Side-chain swaps in a minibinder against a Streptomyces nuclease-related domain-containing protein

Target sequence: MKAHTRRADAQAAACDAGAVGEARTAALLAPLEAAGWKVLHDRRIPGARRANADHIVVTPAARVYVVDSKLWSAKWTVHAEGGRLTHGDAARGGDRSRSVRSLLFETQLVERALEWPVQPLMVIHNAPVAGGRFVVEGIPVMPAHMLVQALVLNDGVRDPRAVLLGERAERVLPPYR

Starting minibinder, 63 residues: SKLDEFVAFLRSRGFEVEEGDGDTLLVTPAGSDLESEFVQFMADADRSAWEGLVERLRALAAQ

In silico complex, binder last:
Amino acid sequence: MKAHTRRADAQAAACDAGAVGEARTAALLAPLEAAGWKVLHDRRIPGARRANADHIVVTPAARVYVVDSKLWSAKWTVHAEGGRLTHGDAARGGDRSRSVRSLLFETQLVERALEWPVQPLMVIHNAPVAGGRFVVEGIPVMPAHMLVQALVLNDGVRDPRAVLLGERAERVLPPYR
Amino acid sequence: SKLDEFVAFLRSRGFEVEEGDGDTLLVTPAGSDLESEFVQFMADADRSAWEGLVERLRALAAQ
């Protein structure tokens, strides 16, 4: 009973941390929503069994991002070792390659559903990010506080297709229950 | 390639550029200790878009 209870408590804590990270990222994106950017949260992905997209951002320049939120312990640094996303020491359970593979897979499915290119982004809450930011398998990994700056920096001239693209995204990526 | 031209353009405007995986670059004002910015290369962007990006990069560096 105690071993089962400890596993259940650990799973509950992990789910709580996921929800906190997602809520913090949503709060960071709220000013962009208020400024007219299309931001979708917690969306079902067609073709994914039980996966969801944490956040979808459709920009005024008609760029589409899938933003994945991670709330990880500040005790260890997030870095890339041998091209692998790592939190602390890979040999001591710090390997986060599954998170990268999952995000890449989800991104491909969102691209298929939208028939539009999609850029994955990973934002890290709490844990320090080595070098301030880095790229792993085409995914920018950054401290969460840098997210809006990165989105705005890379958004150029308004594209009239952005409105219809945002409407399509809302239609084909329904809320996740 | 156009990516090479873009990188050369950024370097000519006073930025250090580290080429990342794919079309993502890490860009920092040369000689600064500022954190790098993610810059996405867009194959269909024109020179005016490149100039706009430089202005935004400079604005961030001035903060």
């Amino acid at each position: 009973m105690k071993a089962h209870t400890r596993r259940a408590d650990a799973q509950a804590a992990a789910c709580d941390a996921g929800a906190v990270g997602e809520a913090r990222t949503a709060a960071l994106l709220a000013p962009l929503e208020a400024a007219g950017w299309k931001v979708l949260h917690d969306r079902r992905i067609p073709g994914a069994r039980r996966a969801n997209a944490d956040h979808i951002v459709v920009t005024p320049a008609a760029r589409v991002y899938v933003v994945d939120s991670k709330l990880w312990s500040a005790k260890w640094t997030v870095h890339a070792e041998g091209g692998r996303l790592t939190h602390g020491d890979a040999a001591r359970g710090g390997d986060r390659s599954r998170s990268v593979r999952s995000l890449l897979f989800e991104t491909q499915l969102v691209e298929r559903a939208l028939e539009w290119p999609v850029q994955p982004l990973m934002v890290i809450h709490n844990a320090p990010v080595a070098g301030g930011r880095f790229v792993v398998e085409g995914i920018p990994v950054m401290p969460a506080h840098m997210l809006v700056q990165a989105l705005v920096l890379n958004d150029g001239v308004r594209d009239p297709r952005a409105v219809l693209l945002g409407e399509r995204a809302e239609r084909v990526l329904p809320p996740y229950r | 390639s156009k990516l090479d031209e873009f990188v050369a353009f950024l370097r000519s405007r006073g930025f250090e550029v580290e080429e990342g995986d794919g079309d993502t670059l890490l860009v920092t004002p040369a000689g600064s200790d500022l954190e790098s910015e993610f810059v996405q290369f867009m194959a269909d962007a024109d020179r005016s878009a490149w100039e706009g990006l430089v202005e935004r990069l400079r604005a961030l560096a001035a903060q």

The site on this nuclease-related domain-containing protein spans strands, helices and loops. The target's strands supply the nonpolar L121, F134, V135, P140 and M142, along with R63, Y65 and Q119. Its helices contribute Q149, L153, N154 and R161, and its loops add the charged R133, E137, D155 and D159.

All structures and outcomes here are computed predictions, and none has been checked by experiment. Each mutant is made from the best design so far, initially the starting design, for which no reliable bound position is predicted. Residues belong to the binder unless identified as the target's.

Mutant 1. Problem: Does predicted binding survive E37->L + Q40->W intact? Solution: No, it weakens. Both swaps replace polar side chains on strand 3 with hydrophobic ones. Neither this mutant nor the start docks reliably, so there are no contacts to explain the difference. The starting design stays.

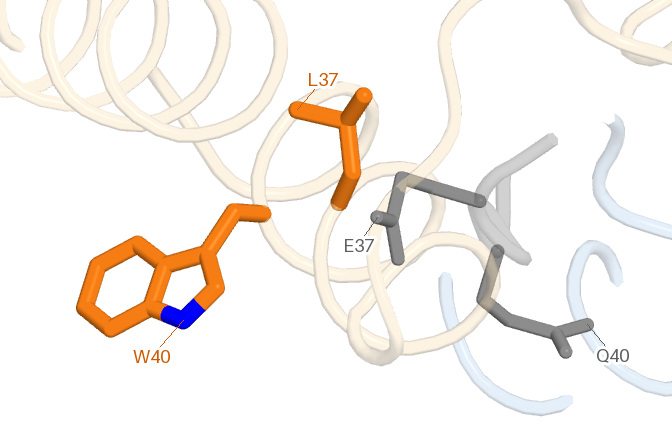
E37->L + Q40->W with the old binder laid onto the new pose, old side chains gray and new ones orange; target residues, blue in the close-ups, are too distant to be drawn here. In every panel, a dashed line is a polar contact in that particular model; the text counts only contacts that most of the models share.

Mutant 2. Problem: Which word fits the predicted binding of T24->V + E37->Q, stronger or weaker? Solution: Stronger, by a large margin. The binder now takes a definite position. V24 on strand 2 rests against target V135 and P140, while Q37 hydrogen-bonds to target R133 and Q149 and lies against target L153. Valine plausibly suits its nonpolar patch better than threonine, and glutamine can donate hydrogen bonds as well as accept them. The credit cannot be divided, and both swaps are carried forward.

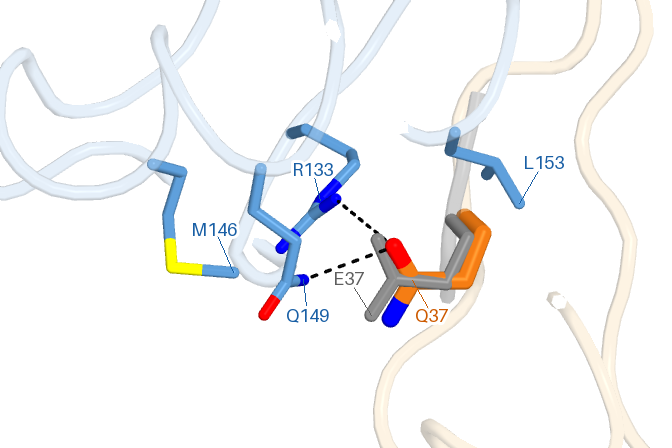
E37->Q with target R133, M146, Q149 and L153.

Mutant 3. Problem: Relative to the best design so far, is R56->P predicted to bind more tightly or more loosely? Solution: Far more loosely. R56 on helix 2 leans on target L153 and hydrogen-bonds to the backbone of target L153 and D155. With proline, no dependable complex forms. Proline cannot donate those bonds and tends to disrupt helices, and either could explain the loss. R56 stays.

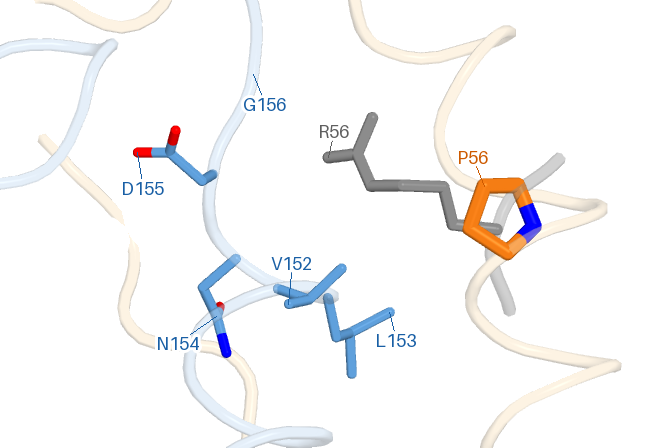
R56->P laid onto the earlier design's pose, near target L153, N154 and D155.

Mutant 4. Problem: Is the computed effect of Q37->I on affinity positive, negative or null? Solution: Strongly negative. Glutamine reaches target R133, Q149 and L153, whereas the isoleucine mutant cannot be placed with confidence. A shorter side chain that branches next to the backbone may fit this spot poorly, though there are no new contacts to confirm it. Q37 stays.

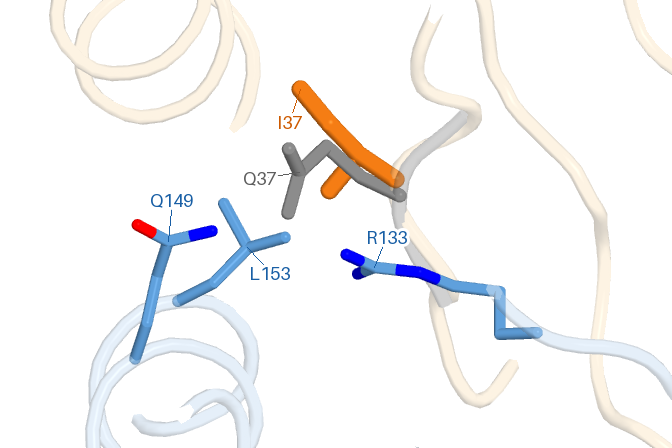
Q37->I laid onto the earlier design's pose, with target R133, Q149 and L153.

Mutant 5. Problem: A colleague expects M42->R to bind more poorly than the best design so far. Does the prediction agree? Solution: No, it is predicted to bind more strongly. This loop residue lies against target R63 before and after, and arginine brings a like charge close to it, so the local contacts do not explain the gain. Elsewhere, D21 gains packing against target G138 and a hydrogen bond to its backbone, which may reflect better seating of the binder. R42 is carried forward.

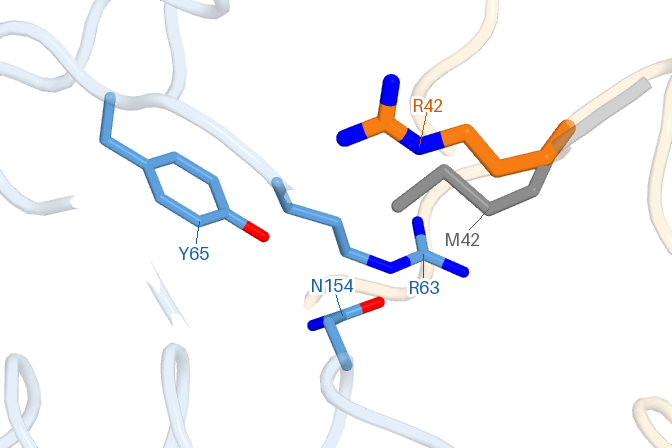
M42->R with target R63, Y65 and N154.

Mutant 6. Problem: Does modelled binding come through E35->H + R56->F intact? Solution: No, it weakens sharply. Beforehand, loop residue E35 touches target R133, and R56 bonds to the target backbone; afterwards, the binder's position is uncertain. Phenylalanine cannot replace arginine's hydrogen bonds, and histidine removes a negative charge beside a target arginine. Either may contribute, and neither swap is kept.

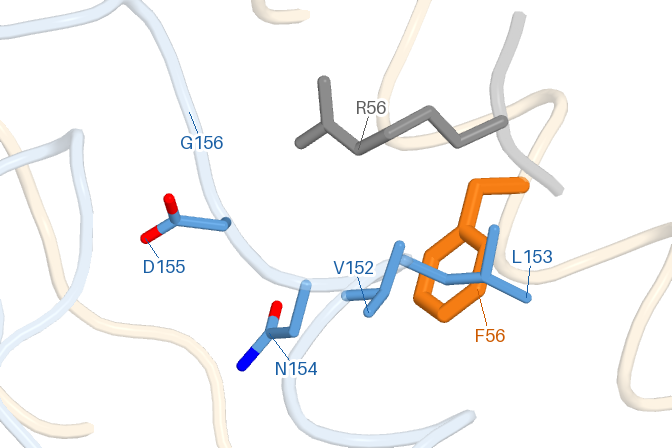
R56->F with the target stretch from V152 to G156.

Mutant 7. Problem: Pick the word for the predicted binding of L60->Y: stronger or weaker? Solution: Weaker. Leucine and tyrosine at this helix 2 position both contact target Q149 and L153. The long phenolic side chain may be awkward to accommodate, but the unchanged partners leave the cause open. L60 stays.

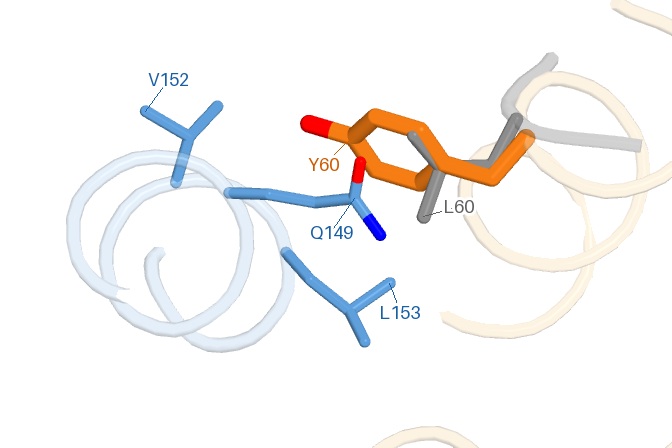
L60->Y with target Q149, V152 and L153.

Mutant 8. Problem: Is Q40->F modelled as a tighter or a looser binder than the best design so far? Solution: Much tighter. Glutamine on strand 3 touches and hydrogen-bonds to target Q119. Phenylalanine gives up that bond but nestles among target Y65, Q119, L121, P140 and N154, while its backbone keeps a hydrogen bond to target N154 and adds one to target R63. The ring probably fills a largely nonpolar hollow that glutamine leaves open. Nearby, R42 gains a hydrogen bond to the backbone of target A61 and a salt bridge with target D159, though it also approaches the like charge of target R161. F38 loses contact with target V141. F40 is carried forward.

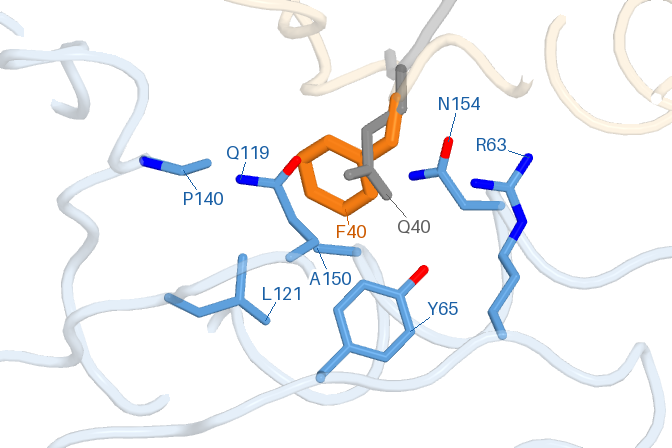
Q40->F with target R63, Y65, Q119, L121, P140 and N154.

Mutant 9. Problem: Is the predicted effect of Q37->S + L57->F on affinity positive, negative or null? Solution: Negative, and large. Q37 and the helix 2 residue L57 both press against target L153, and the double mutant has no settled position. Serine may be too short to reach this leucine, or phenylalanine too bulky beside it. Both swaps are dropped.

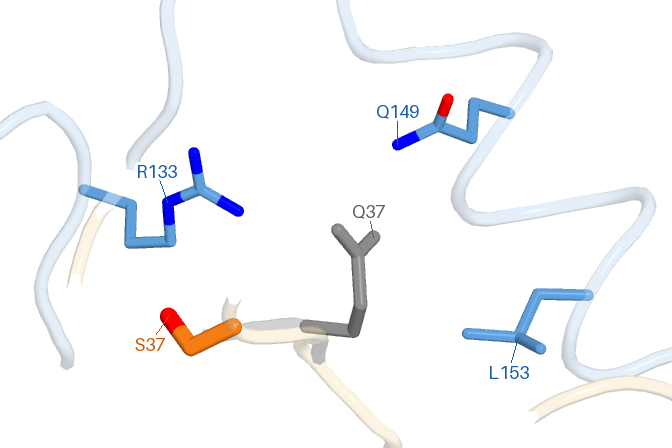
Q37->S laid onto the earlier design's pose, with target R133, Q149 and L153.

Mutant 10. Problem: Is G20->Q + T28->K predicted to bind more poorly, as a colleague suspects? Solution: No, computed binding is stronger. G20 on strand 1 has no lasting contact with the target, whereas glutamine reaches target V135. Position 28 on strand 2 makes no consistent contact in either form, and D21 stops packing against target G138. Added coverage of the target valine is a plausible cause, but an indirect effect of K28 cannot be excluded. Both swaps are carried forward.

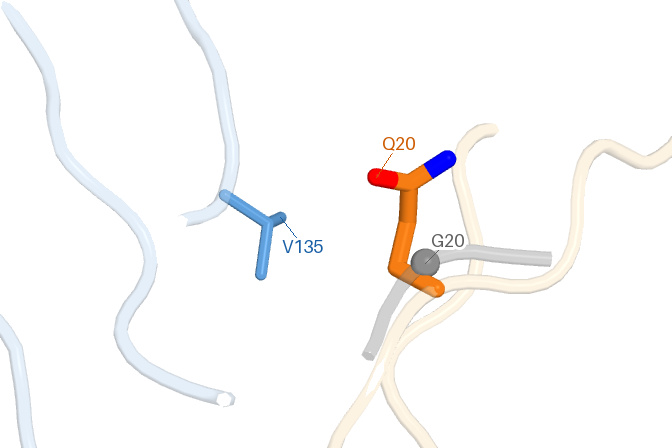
G20->Q with target V135.

Mutant 11. Problem: Does predicted binding survive F41->W intact? Solution: Yes, it is about the same. Either ring only grazes target R63 from this loop position, so the larger one probably buries little extra surface. With nothing gained, F41 stays.

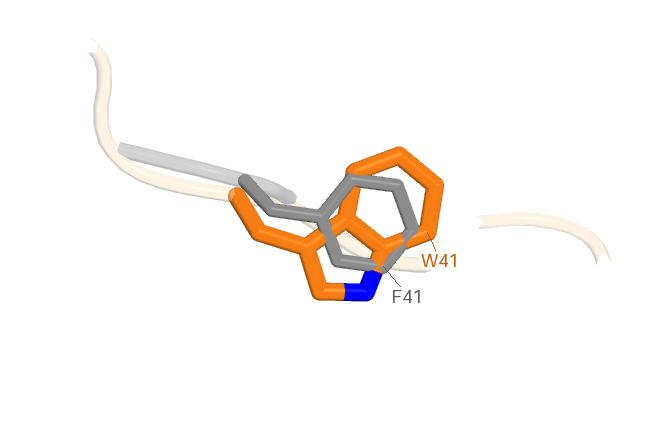
F41->W, with no target residue near enough to be drawn.

Mutant 12. Problem: Which describes the computed binding of V24->L + S36->Y, stronger or weaker? Solution: Weaker. L24 keeps valine's contacts with target V135 and P140 and adds target G138. In the loop, Y36 keeps the backbone hydrogen bond to target R133 and also packs against that residue. However, F40 loses its backbone bond to target R63 and its contact with target Q119, and R42 loses its bond to target A61. Extra bulk at either position may shift the binder away from these partners. Neither swap is kept.

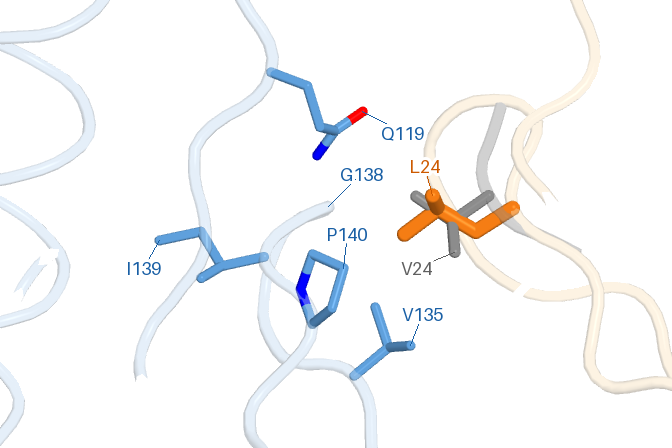
V24->L with target V135, G138, I139 and P140.

Mutant 13. Problem: Is L26->F expected to bind more tightly or more loosely than the best design so far? Solution: Neither; predicted affinity is comparable. Leucine on strand 2 touches target R133, and phenylalanine extends to target F134 and V135 as well. F38 loses those same added partners, so one ring appears simply to take over from another. R56 gains a bond to the backbone of target D155 without a net benefit. L26 stays.

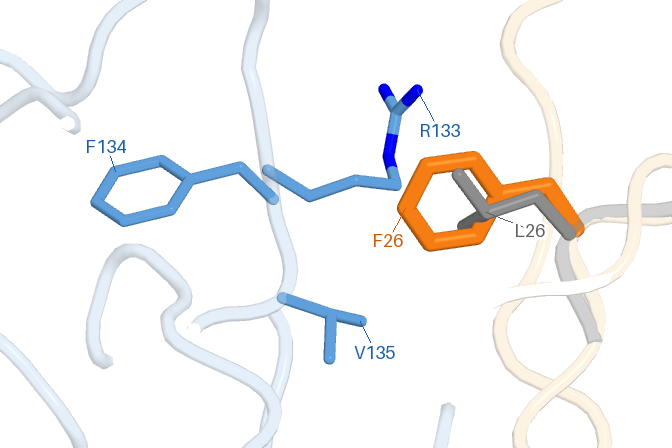
L26->F with target R133, F134 and V135.

Mutant 14. Problem: Is the modelled effect of L60->H on affinity positive, negative or null? Solution: Essentially null. Histidine lies against target Q149 as leucine does. R56 gains a hydrogen bond to the backbone of target D155 while L53 loses contact with target L153, changes that may offset each other. Beside a polar partner, this position seems to tolerate a compact polar ring. L60 is retained.

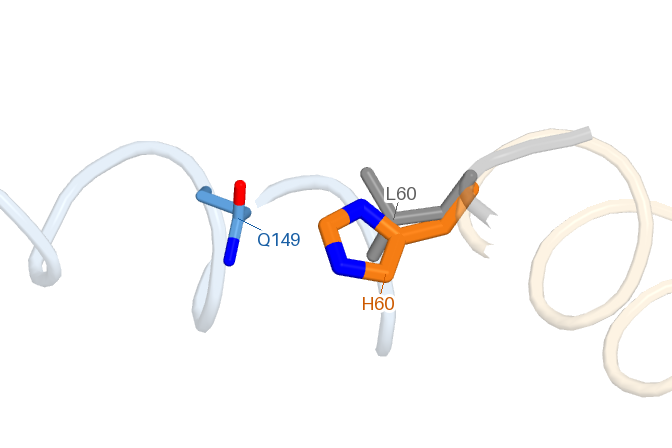
L60->H with target Q149.

Mutant 15. Problem: A colleague thinks S36->Q + F38->W binds more poorly than the best design so far. Do the predictions agree? Solution: Yes, predicted binding is far weaker. F38 on strand 3 sits among target R133, F134, V135, P140 and M142, with a backbone hydrogen bond to target N154. W38 merely brushes target R133 and L153, and Q36 only skims target R133, without serine's backbone bond. Tryptophan may be too large for the pocket, although the loop swap could share the blame. Both are dropped.

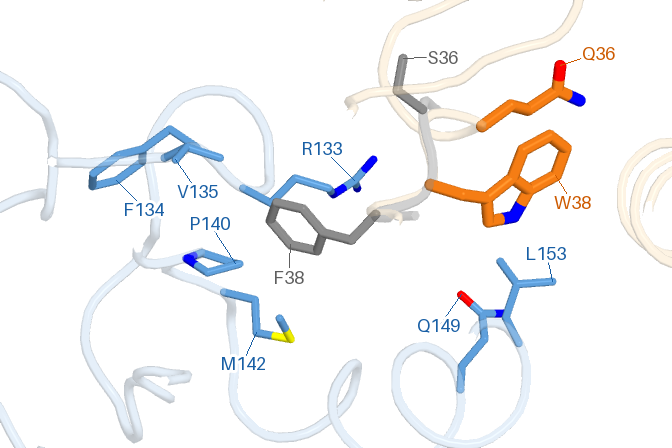
S36->Q + F38->W with target R133, F134, V135, P140, M142 and L153.

Mutant 16. Problem: Does computed binding hold up under Q37->W? Solution: Yes, it is roughly unchanged. Tryptophan loses glutamine's hydrogen bond to target Q149 but still covers target L153. That bond therefore seems dispensable when a broad ring supplies packing instead, something the branched isoleucine of mutant 4 may be unable to do. Q37 stays.

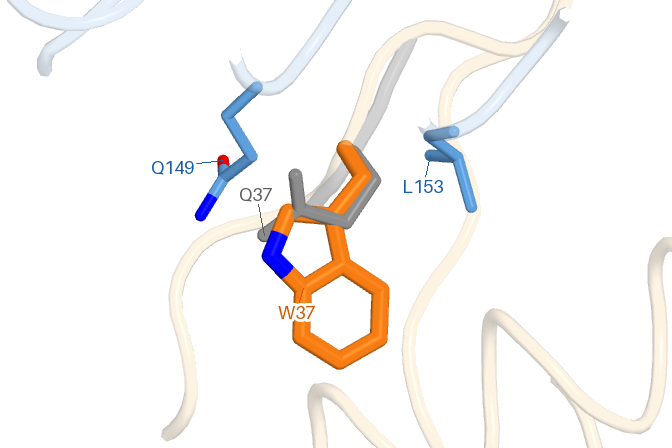
Q37->W with target Q149 and L153.

Mutant 17. Problem: Choose the word for the predicted binding of F38->Y + F40->N: stronger or weaker? Solution: Much weaker. Y38 keeps phenylalanine's contacts, touches target V141 and hydrogen-bonds to the backbone of target F134 and V141. N40 retains only target N154, losing target R63, Y65, Q119, L121 and P140. R42 also loses its bonds to target A61 and D159, and D21 leaves target E137. Removing the ring at position 40 is the likelier cause, but Y38 is not tested alone. Neither swap is kept.

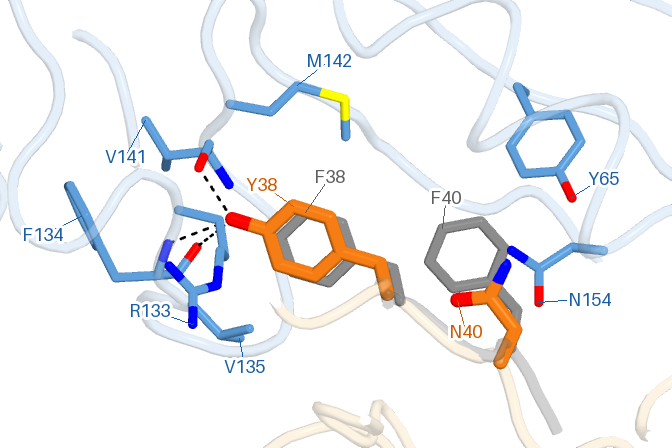
F38->Y + F40->N with target Y65, F134, V141, M142 and N154.

Mutant 18. Problem: Against the best design so far, is V24->Q + S36->E a tighter or a looser binder in the model? Solution: Far looser. V24 covers target V135 and P140, and the S36 backbone bonds to target R133, but the mutant no longer docks convincingly. A long polar side chain may suit the nonpolar patch poorly, or glutamate may disturb the loop. Both swaps are dropped.

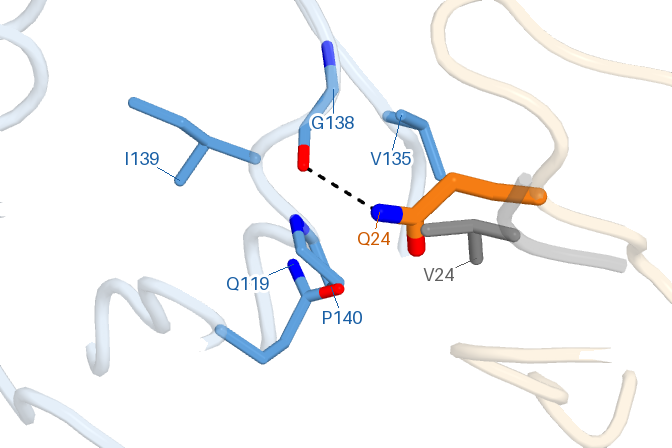
V24->Q with target Q119, V135, G138 and P140.

Mutant 19. Problem: Is the expected effect of S36->D on affinity positive, negative or null? Solution: Strongly negative. An acid near target R133 looks attractive, yet this swap alone leaves the binder without a reliable position. Serine bonds to that arginine through its backbone, so the loop's shape may matter more than an opposite charge. S36 stays.

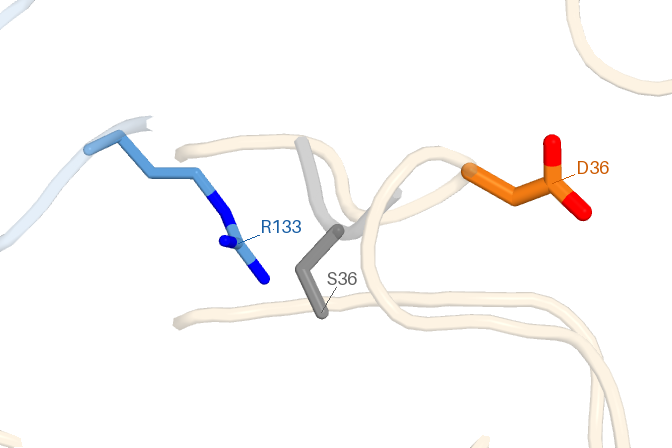
S36->D laid onto the earlier design's pose, with target R133.

The best design overall is mutant 10, which carries G20->Q + T24->V + T28->K + E37->Q + Q40->F + M42->R. It is predicted to bind far better than the start, with a confidently modelled interface.

Final sequence: SKLDEFVAFLRSRGFEVEEQDGDVLLVKPAGSDLESQFVFFRADADRSAWEGLVERLRALAAQ

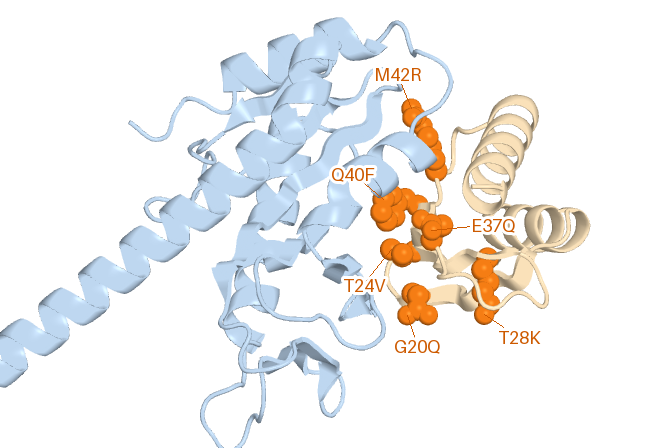
The whole final complex, with the target pale blue, the binder pale orange and the side chains that differ from the start as orange spheres.

The predictions favor an interface built on binder strand 3. Phenylalanine at 38 fits among target F134, V135, P140 and M142, phenylalanine at 40 covers target Y65, L121 and P140, and both backbones bond to target N154. Glutamine suits position 37, against target Q149 and L153, with tryptophan about equal. Beside this strand, the favored residues are small: valine at 24 and serine at 36.

Around that core, the predictions favor arginine at 42, which pairs with target D159 despite neighboring positive charges, and arginine at 56, which bonds to the target backbone. L53 and L57 flank target L153, and D44 forms a salt bridge with target R161, though none of these is tested alone. Q20, introduced with K28, extends the interface over target V135. Tryptophan at 41, phenylalanine at 26 and histidine at 60 are tolerated without predicted gain.

The single swaps to avoid, by these predictions, are proline at 56, isoleucine at 37, aspartate at 36 and, less severely, tyrosine at 60. Paired swaps also caution against tryptophan at 38, a small polar residue at 40, and larger side chains at 24 and 36. Added contacts are no guarantee of better predicted binding, especially when they come at the expense of those made by F38, F40 and R42.